# Substitutions in a minibinder against an alpha-L-rhamnosidase C-terminal domain-containing protein

The target is an alpha-L-rhamnosidase C-terminal domain-containing protein from Streptomyces.

Target sequence: MNQTAESVGYRQLEIAPAVVGDLSHASGSYRTPQGVVSSAWNKDDRGRLTLKVGVPVGSTALVRVPADPQDHVTAHGSSRPTSEGRTADTANYRVGAGRYTFTVG

Starting minibinder: PNRATRLVYIEGVLIPVTATRKREGDEVYYEAEFIDNKGKLIPFKFYYDPKNGAALIESEDYEEFSDDLIFQISDVVFWFIKQLNQ

Predicted structure:
């Protein structure tokens, strides 16, 4: 889980999990002045990735979802993420406070 | 047509999901719903994000969705986008 020093009190966060090839899941959390930031990912037996993030009230996050260019990505959540485009290996979203699930297949 | 129904296996039960294509200004979005296995009406909205090739899905019931339901919704929304985006 990555953070930026762009705002006072961790109001603008970066969440960029590294999906290591032999792991099937990982999670982490970090306490900030606004609350707990969380990130957890899981791969199922078909290799589909689920990434769950939690963003505290008062913060926004840039989420870098691991995804190849051909992957279908979905984002489920309390509100609609703002697309920040793709890199070669991530699909990027800005999200507000809440809980979100990204799927990659 | 601006409306379609797709039968989807949701937690082992074949359930009809209906989506309607809508427009607000220049934005196209979709309103969808199904009745879960307990008889509860579950509405959700989705949007196609061409920049990421992705579907963005909103539901007030999201916190209650199982991982299986999330994947089933993820699959069916791309089918709806293809069927209704004409």
């Amino acid at each position: 889980m990555n953070q930026t020093a762009e705002s006072v009190g961790y109001r603008q966060l970066e969440i960029a999990p590294a999906v290591v090839g032999d792991l099937s899941h990982a999670s982490g959390s970090y306490r900030t002045p606004q609350g707990v930031v969380s990130s957890a990912w899981n791969k199922d037996d078909r290799g589909r990735l689920t990434l769950k993030v939690g963003v505290p009230v008062g913060s926004t996050a840039l989420v870098r979802v691991p995804a190849d260019p051909q992957d279908h990505v979905t984002a489920h959540g309390s509100s609609r993420p703002t697309s920040e485009g793709r890199t070669a290996d991530t699909a990027n979203y800005r999200v507000g406070a809440g809980r979100y699930t990204f799927t990659v297949g | 047509p601006n409306r379609a129904t797709r039968l989807v296996y949701i937690e082992g039960v074949l359930i009809p999901v209906t989506a309607t294509r809508k427009r607000e200004g220049d934005e196209v979005y979709y309103e969808a719903e199904f009745i879960d296995n307990k008889g509860k009406l579950i509405p959700f909205k989705f949007y196609y994000d061409p920049k990421n090739g992705a579907a963005l899905i909103e539901s007030e019931d999201y916190e209650e969705f199982s991982d299986d339901l999330i994947f089933q919704i993820s699959d069916v929304v791309f089918w709806f986008i293809k069927q209704l985006n004409q």

Nothing here has been measured: every structure and every effect on binding is a computed prediction.

## 1. Y62W/E63D

The predicted outcome of Y62W/E63D is weaker engagement of the target. In a binder loop, Tyr62 hydrogen-bonds to target Thr101, and Glu63 forms a salt bridge with target Arg99. Tryptophan keeps much of the packing but loses the hydrogen bonds, while the shorter aspartate hardly reaches Arg99. Either substitution could be responsible, and the starting design remains the baseline.

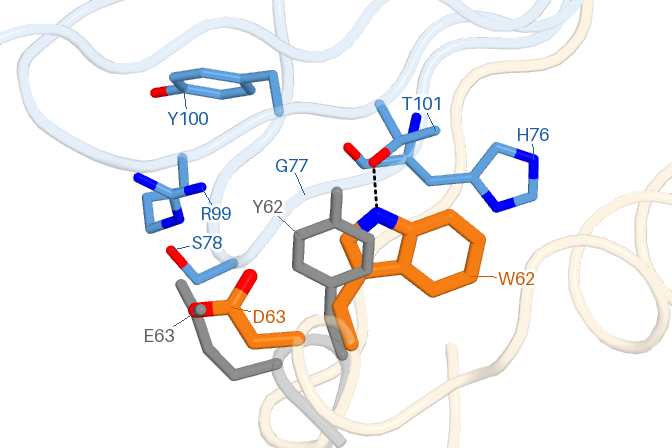
Y62W/E63D beside target His76, Arg99 and Thr101, with old side chains in gray, new ones in orange and target residues in blue. Each close-up shows one of several predicted models, with close polar atoms joined by dashes; the text counts only contacts that most of the models share.

## 2. N52H

Next to the baseline, the N52H mutant is predicted to bind worse. Binder Asn52, in a loop, hydrogen-bonds to target Tyr93 and to the target backbone at Gly85, Arg86 and Asn92. Histidine retains only packing against Gly85 and a bond from its own backbone to Arg86. Its ring probably cannot match the geometry of the small amide, so asparagine stays.

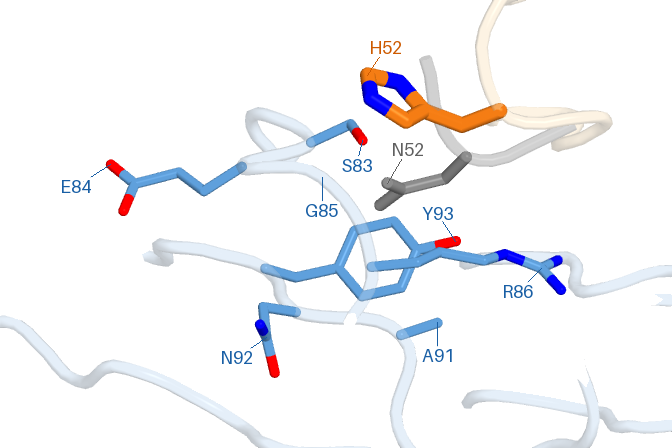
N52H near target Gly85, Arg86, Asn92 and Tyr93.

## 3. A55V

Grafting A55V onto the baseline improves its modelled grip on the target. Position 55 lies in the binder's fifth strand, and its backbone pairs with target Val73 and Ala75 both before and after. New contacts appear elsewhere, including a hydrogen bond from binder Asp49 to target Tyr93. Valine favors extended conformations and may steady the paired strand. A55V joins the baseline.

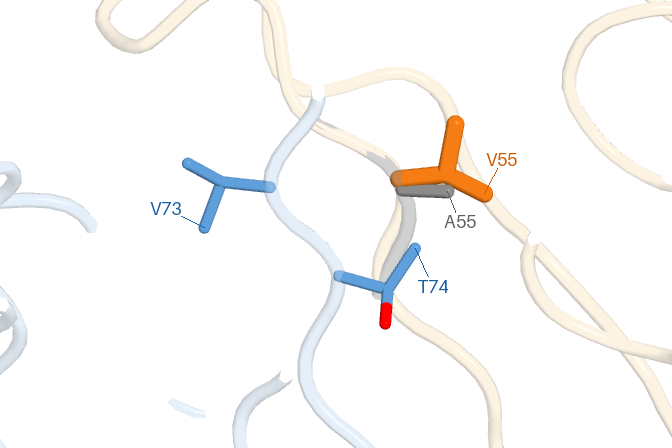
A55V alongside target Val73 and Thr74.

## 4. E27D/E63R

With E27D/E63R included, the binder is expected to fall far short of the baseline. Binder Glu27, in the third strand, and Glu63 form salt bridges with target Arg80 and Arg99, respectively. The mutant cannot be placed reliably, so its contacts are unknown. Shortening one acid and setting a positive charge opposite Arg99 are both plausible costs, and neither substitution is kept.

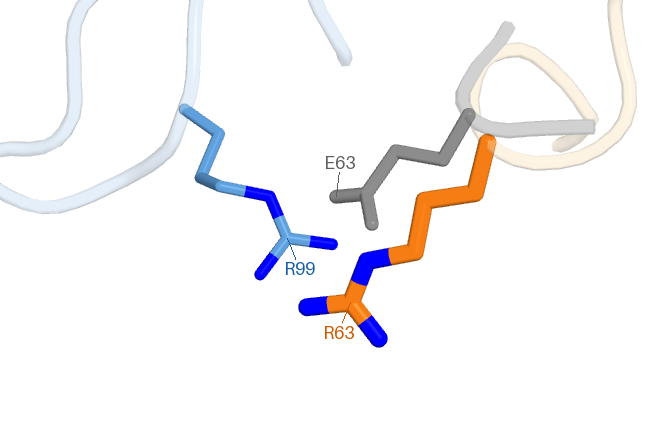
E63R near target Arg99, with the mutant laid onto the baseline pose.

## 5. E58M/I73F

The computed outcome of E58M/I73F is a large loss of binding. In the baseline, binder Glu58 lies in the fifth strand against target Ser79 and Arg80, while Ile73 on the binder helix touches target His76. Methionine removes a charge near the arginine, and phenylalanine may crowd the histidine, but no dependable complex emerges to test either idea. The pair is dropped.

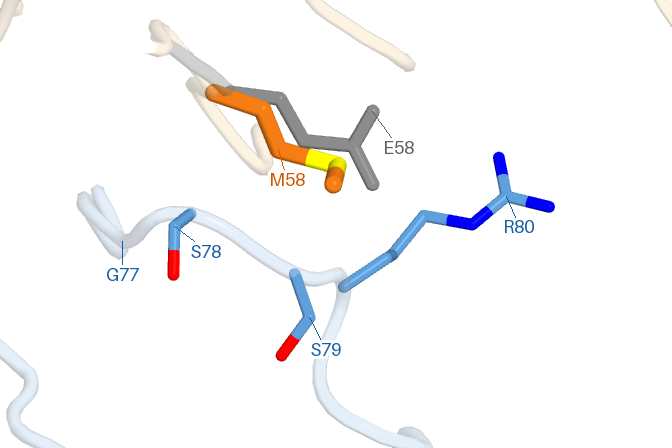
E58M superimposed on the baseline pose, beside target Ser79 and Arg80.

## 6. L56S/S66A

Compared with the baseline, the L56S/S66A mutant binds better in the prediction. Binder Leu56, in the fifth strand, rests against target Arg80 and Tyr93. Serine instead meets target Pro81 and hydrogen-bonds to its backbone, while binder Val55 gains contacts with target Thr74 and Tyr93.

A smaller side chain may let the strand settle closer. Binder loop position 66 makes no lasting target contact in either form, though an indirect contribution is possible. Both substitutions are carried forward.

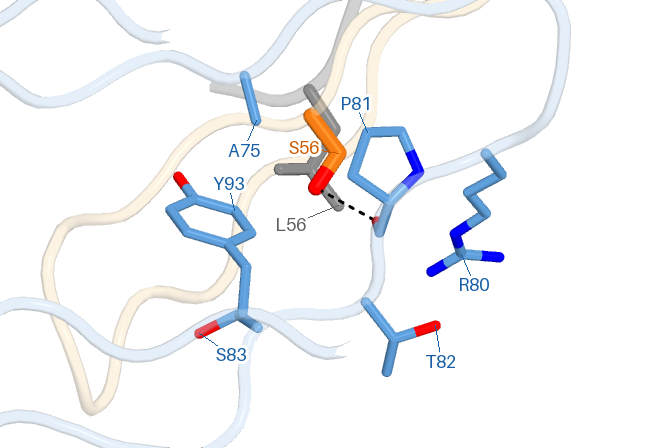
L56S among target Arg80, Pro81 and Tyr93.

## 7. Y47D

Adding Y47D to the baseline loosens its predicted grip. Tyr47, in the binder's fourth strand, lies against target Arg80. Aspartate forms a salt bridge with that arginine, but the existing bridge from binder Glu27 disappears. The mutant apparently trades one ion pair for another and gives up aromatic packing as well, so tyrosine is retained.

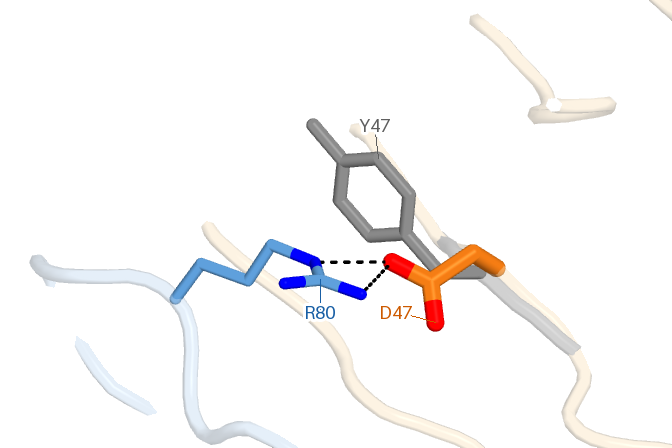
Y47D next to target Arg80.

## 8. S59D/F78W

Carrying S59D/F78W, the binder is predicted to underperform the baseline by a wide margin. Binder position 59 keeps its backbone pairing with target Gly77. On the binder helix, Trp78 still touches target His72 and hydrogen-bonds to target Thr74, where phenylalanine simply packed.

Elsewhere, binder Tyr62 loses its bond to the target Thr101 backbone, and binder Glu63 loses its salt bridge. Disturbance of this loop may explain the result, although neither substitution is isolated. Both are discarded.

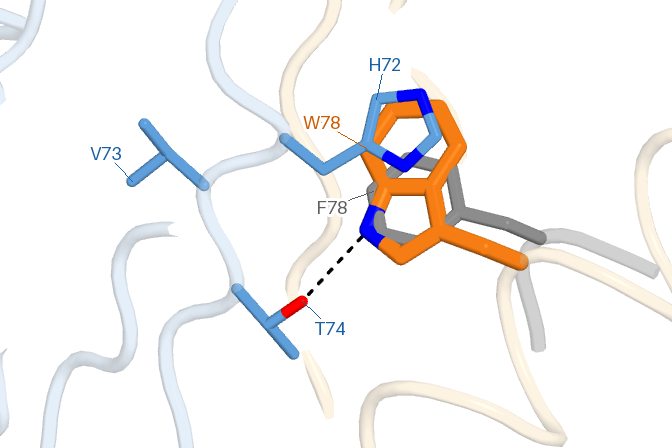
F78W by target His72, Val73 and Thr74.

## 9. I70F

The modelled effect of I70F on engagement of the target is a loss. Either side chain at this helix position contacts target His76 and Thr101, but in the mutant binder Phe78 no longer rests on target Thr74. The larger ring may shift how the helix sits. The baseline keeps isoleucine.

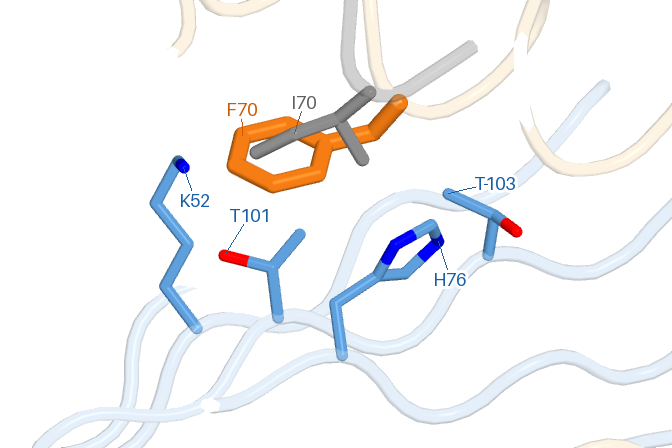
I70F facing target His76, Thr101 and Thr103.

## 10. S56A/E63D/F71W/D75H

Next to the baseline, the S56A/E63D/F71W/D75H mutant is predicted to bind better. On the binder helix, Trp71 keeps phenylalanine's packing against target Arg48 and Thr103, reaches target Val104, and hydrogen-bonds to target Thr50. Binder His75 gives up the salt bridge that aspartate made with Arg48. Binder Ala56 still touches target Pro81 without serine's hydrogen bond, and binder Asp63 preserves the bridge to target Arg99.

The indole's larger surface and hydrogen-bond donor offer an attractive explanation, but no single substitution can take the credit. All four enter the baseline.

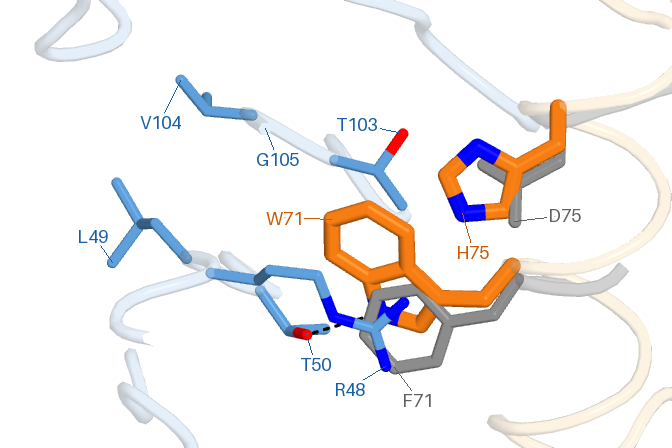
F71W and D75H near target Arg48, Thr50, Thr103 and Val104.

## 11. A54D/V55I/E58G/D63E

Grafting A54D/V55I/E58G/D63E onto the baseline greatly loosens its computed grip. Binder Asp54 exchanges alanine's packing against target Tyr93 for a salt bridge with target Arg86, and binder Gly58 loses glutamate's packing along target Ser79 and Arg80. The binder's Ile55 and Glu63 keep their predecessors' contacts. Lost packing and a flexible glycine within the strand may outweigh the new ion pair. None of the set is kept.

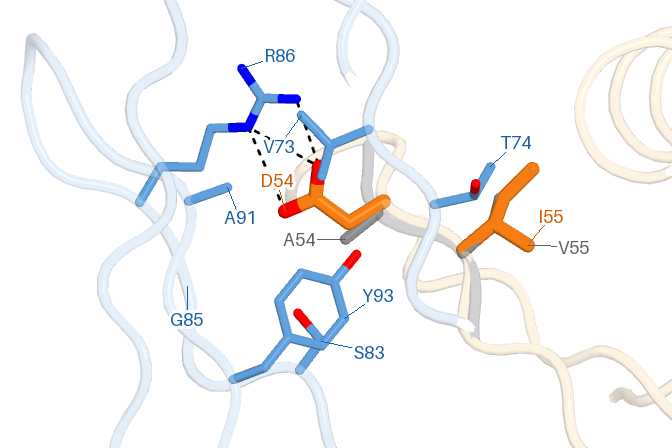
A54D and V55I beside target Val73, Thr74, Arg86 and Tyr93.

## 12. I57V/H75Q

With I57V/H75Q in place, the binder is expected to track the baseline closely. Binder Val57 preserves the backbone pairing with target Ala75 and Gly77 and still touches target His76, but loses isoleucine's contact with target Thr74. Binder position 75 only grazes target Arg48 as either residue. The intact strand pairing may be why little changes, and the baseline stays as it is.

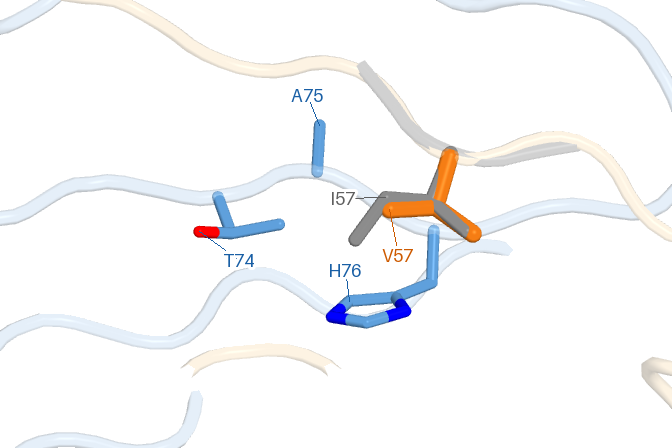
I57V alongside target Thr74, Ala75 and His76.

## 13. D49R/N52V/A56L/I57V

The predicted outcome of D49R/N52V/A56L/I57V is a severe loss of engagement, and the mutant has no trustworthy placement. In the baseline, binder Asp49 hydrogen-bonds to target Ser83, while binder Asn52 and Ala56 lie against target Gly85 and Pro81. A reversed charge, a missing amide and added bulk could each disrupt this stretch. I57V seems a less likely cause, given the previous mutant. All four are set aside.

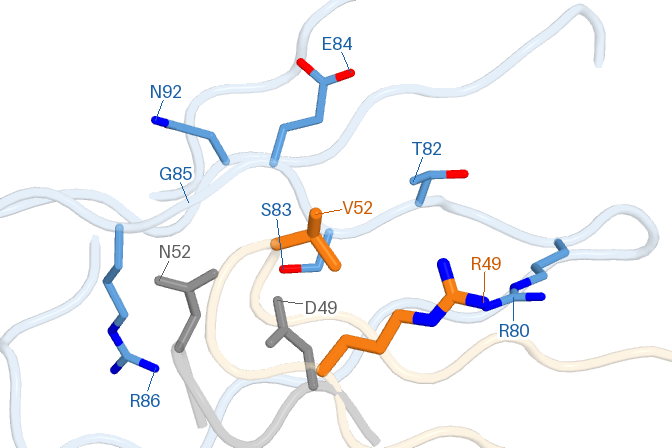
D49R and N52V laid onto the baseline pose, near target Ser83, Gly85 and Arg86.

## 14. E27A

Relative to the baseline, the E27A mutant is modelled to bind worse. Alanine removes the salt bridge from binder Glu27 to target Arg80 and makes no stable contact in its place. Because no other contact changes, this is fairly direct evidence that the ion pair contributes in the model. Glutamate stays.

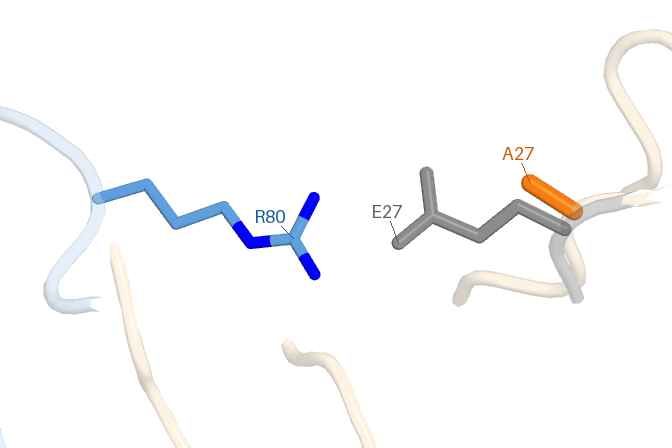
E27A opposite target Arg80.

## 15. E27F/V55I

Introducing E27F/V55I sharply weakens the baseline's predicted hold. Binder Phe27 only brushes target Arg80 and cannot replace the salt bridge. Binder Ile55 remains paired with the target strand but loses its backbone bond to target Tyr93, and binder Ala56 comes away from target Pro81. The drop exceeds that of E27A, suggesting a cost beyond the missing charge, from either new side chain. Neither is adopted.

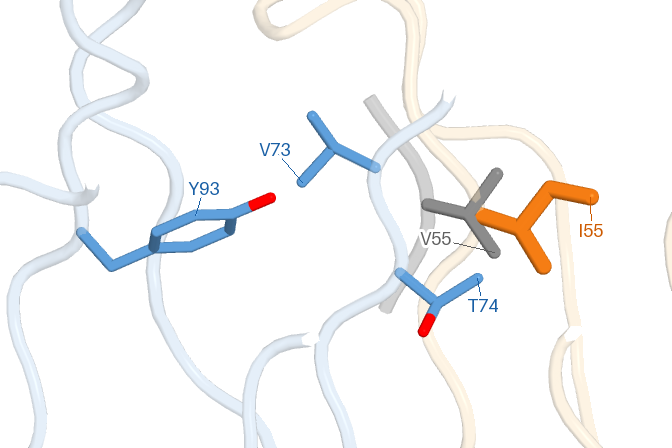
V55I with target Val73, Thr74 and Tyr93.

## 16. G53R

As long as G53R is included, the binder is expected to trail far behind the baseline. Gly53 sits at the start of the binder's fifth strand, in only glancing contact with target Val73 and Arg86. The mutant yields no reliable complex, so contacts do not explain the loss. Arginine might be too bulky, repel Arg86, or strain a backbone shape suited to glycine, which is retained.

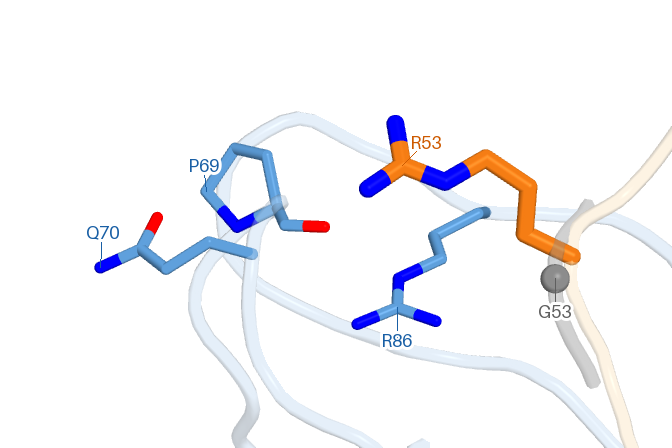
G53R superimposed on the baseline pose, near target Pro69, Gln70 and Arg86.

## 17. Y62R

The computed result of Y62R is much poorer engagement. Binder Tyr62 spans the target segments His76 to Ser78 and Arg99 to Thr101, hydrogen-bonding to Thr101. With arginine, the model finds no convincing arrangement of the complex. Losing the ring and bringing a positive charge near target Arg99 are both likely penalties, and the substitution is rejected.

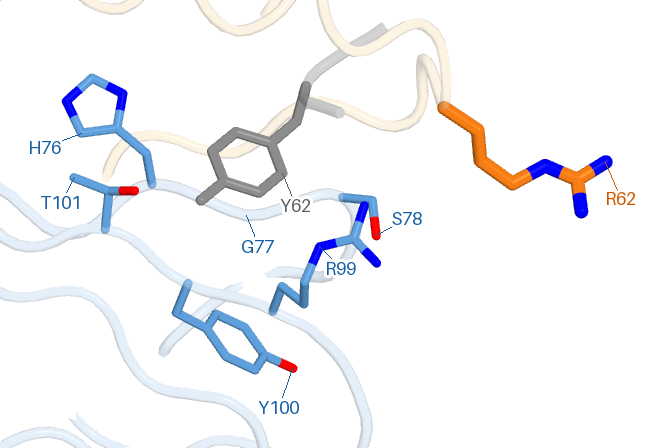
Y62R laid onto the baseline pose, among target His76, Arg99, Tyr100 and Thr101.

## 18. E58N/Y62L

Next to the baseline, the E58N/Y62L mutant is predicted to bind far worse. Binder Asn58 still touches target Arg80 and adds hydrogen bonds to the target backbone at Gly77 and Ser78. Binder Leu62, however, sustains none of tyrosine's contacts. That loss is the likelier cause, in line with the other mutants at position 62, though E58N is not tested alone. The baseline is unchanged.

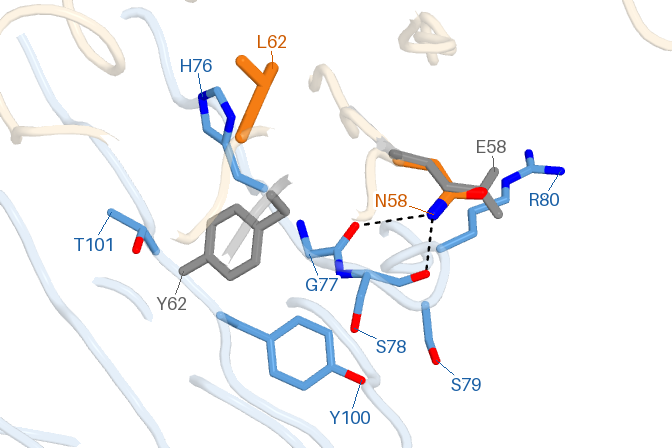
E58N/Y62L beside target Gly77, Ser78, Arg80 and Thr101.

## The final design and what the target favors

The best design is mutant 10, predicted to bind far better than the start. Relative to the starting sequence, it carries A55V/L56A/E63D/S66A/F71W/D75H.

Final sequence: PNRATRLVYIEGVLIPVTATRKREGDEVYYEAEFIDNKGKLIPFKFYYDPKNGAVAIESEDYDEFADDLIWQISHVVFWFIKQLNQ

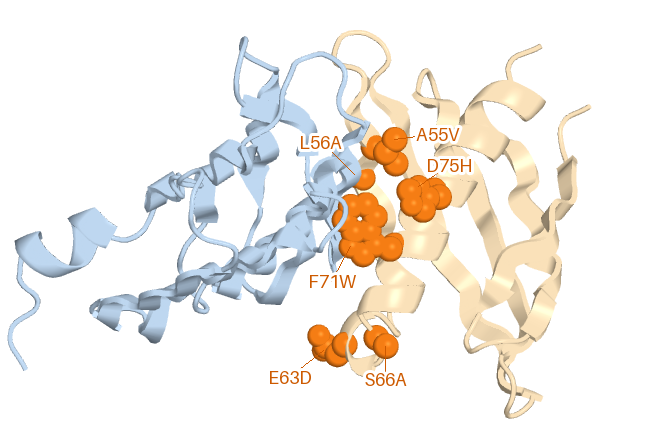
The whole final complex, with the target in pale blue, the binder in pale orange and side chains that differ from the start as orange spheres.

The predictions favor a binder strand whose backbone, at positions 55, 57 and 59, pairs with target Val73, Ala75 and Gly77. Valine suits binder position 55, the improved designs have a small serine or alanine at 56, and isoleucine or valine appears acceptable at 57. Leading into this strand, the binder does best keeping Asn52 and Gly53.

Around the strand, the predictions favor tyrosine at binder position 62, for packing and hydrogen bonding at target Thr101, and an acid at 63 facing target Arg99. Target Arg80 is best met by both the charge of binder Glu27 and the ring of binder Tyr47. On the binder helix, isoleucine is preferred to phenylalanine at 70, Asp67 and Ser74 supply polar contacts, and Trp71 and Phe78 supply aromatic packing, although these last four are never tested individually.

The predictions argue against replacing binder Tyr62, removing the acids that face the target's arginines, or adding bulk at binder positions 52, 53 and 70. Isoleucine at 55 and replacements of Glu58 also deserve caution, though they appear only in combinations. A new salt bridge or hydrogen bond should always be weighed against the contacts it displaces.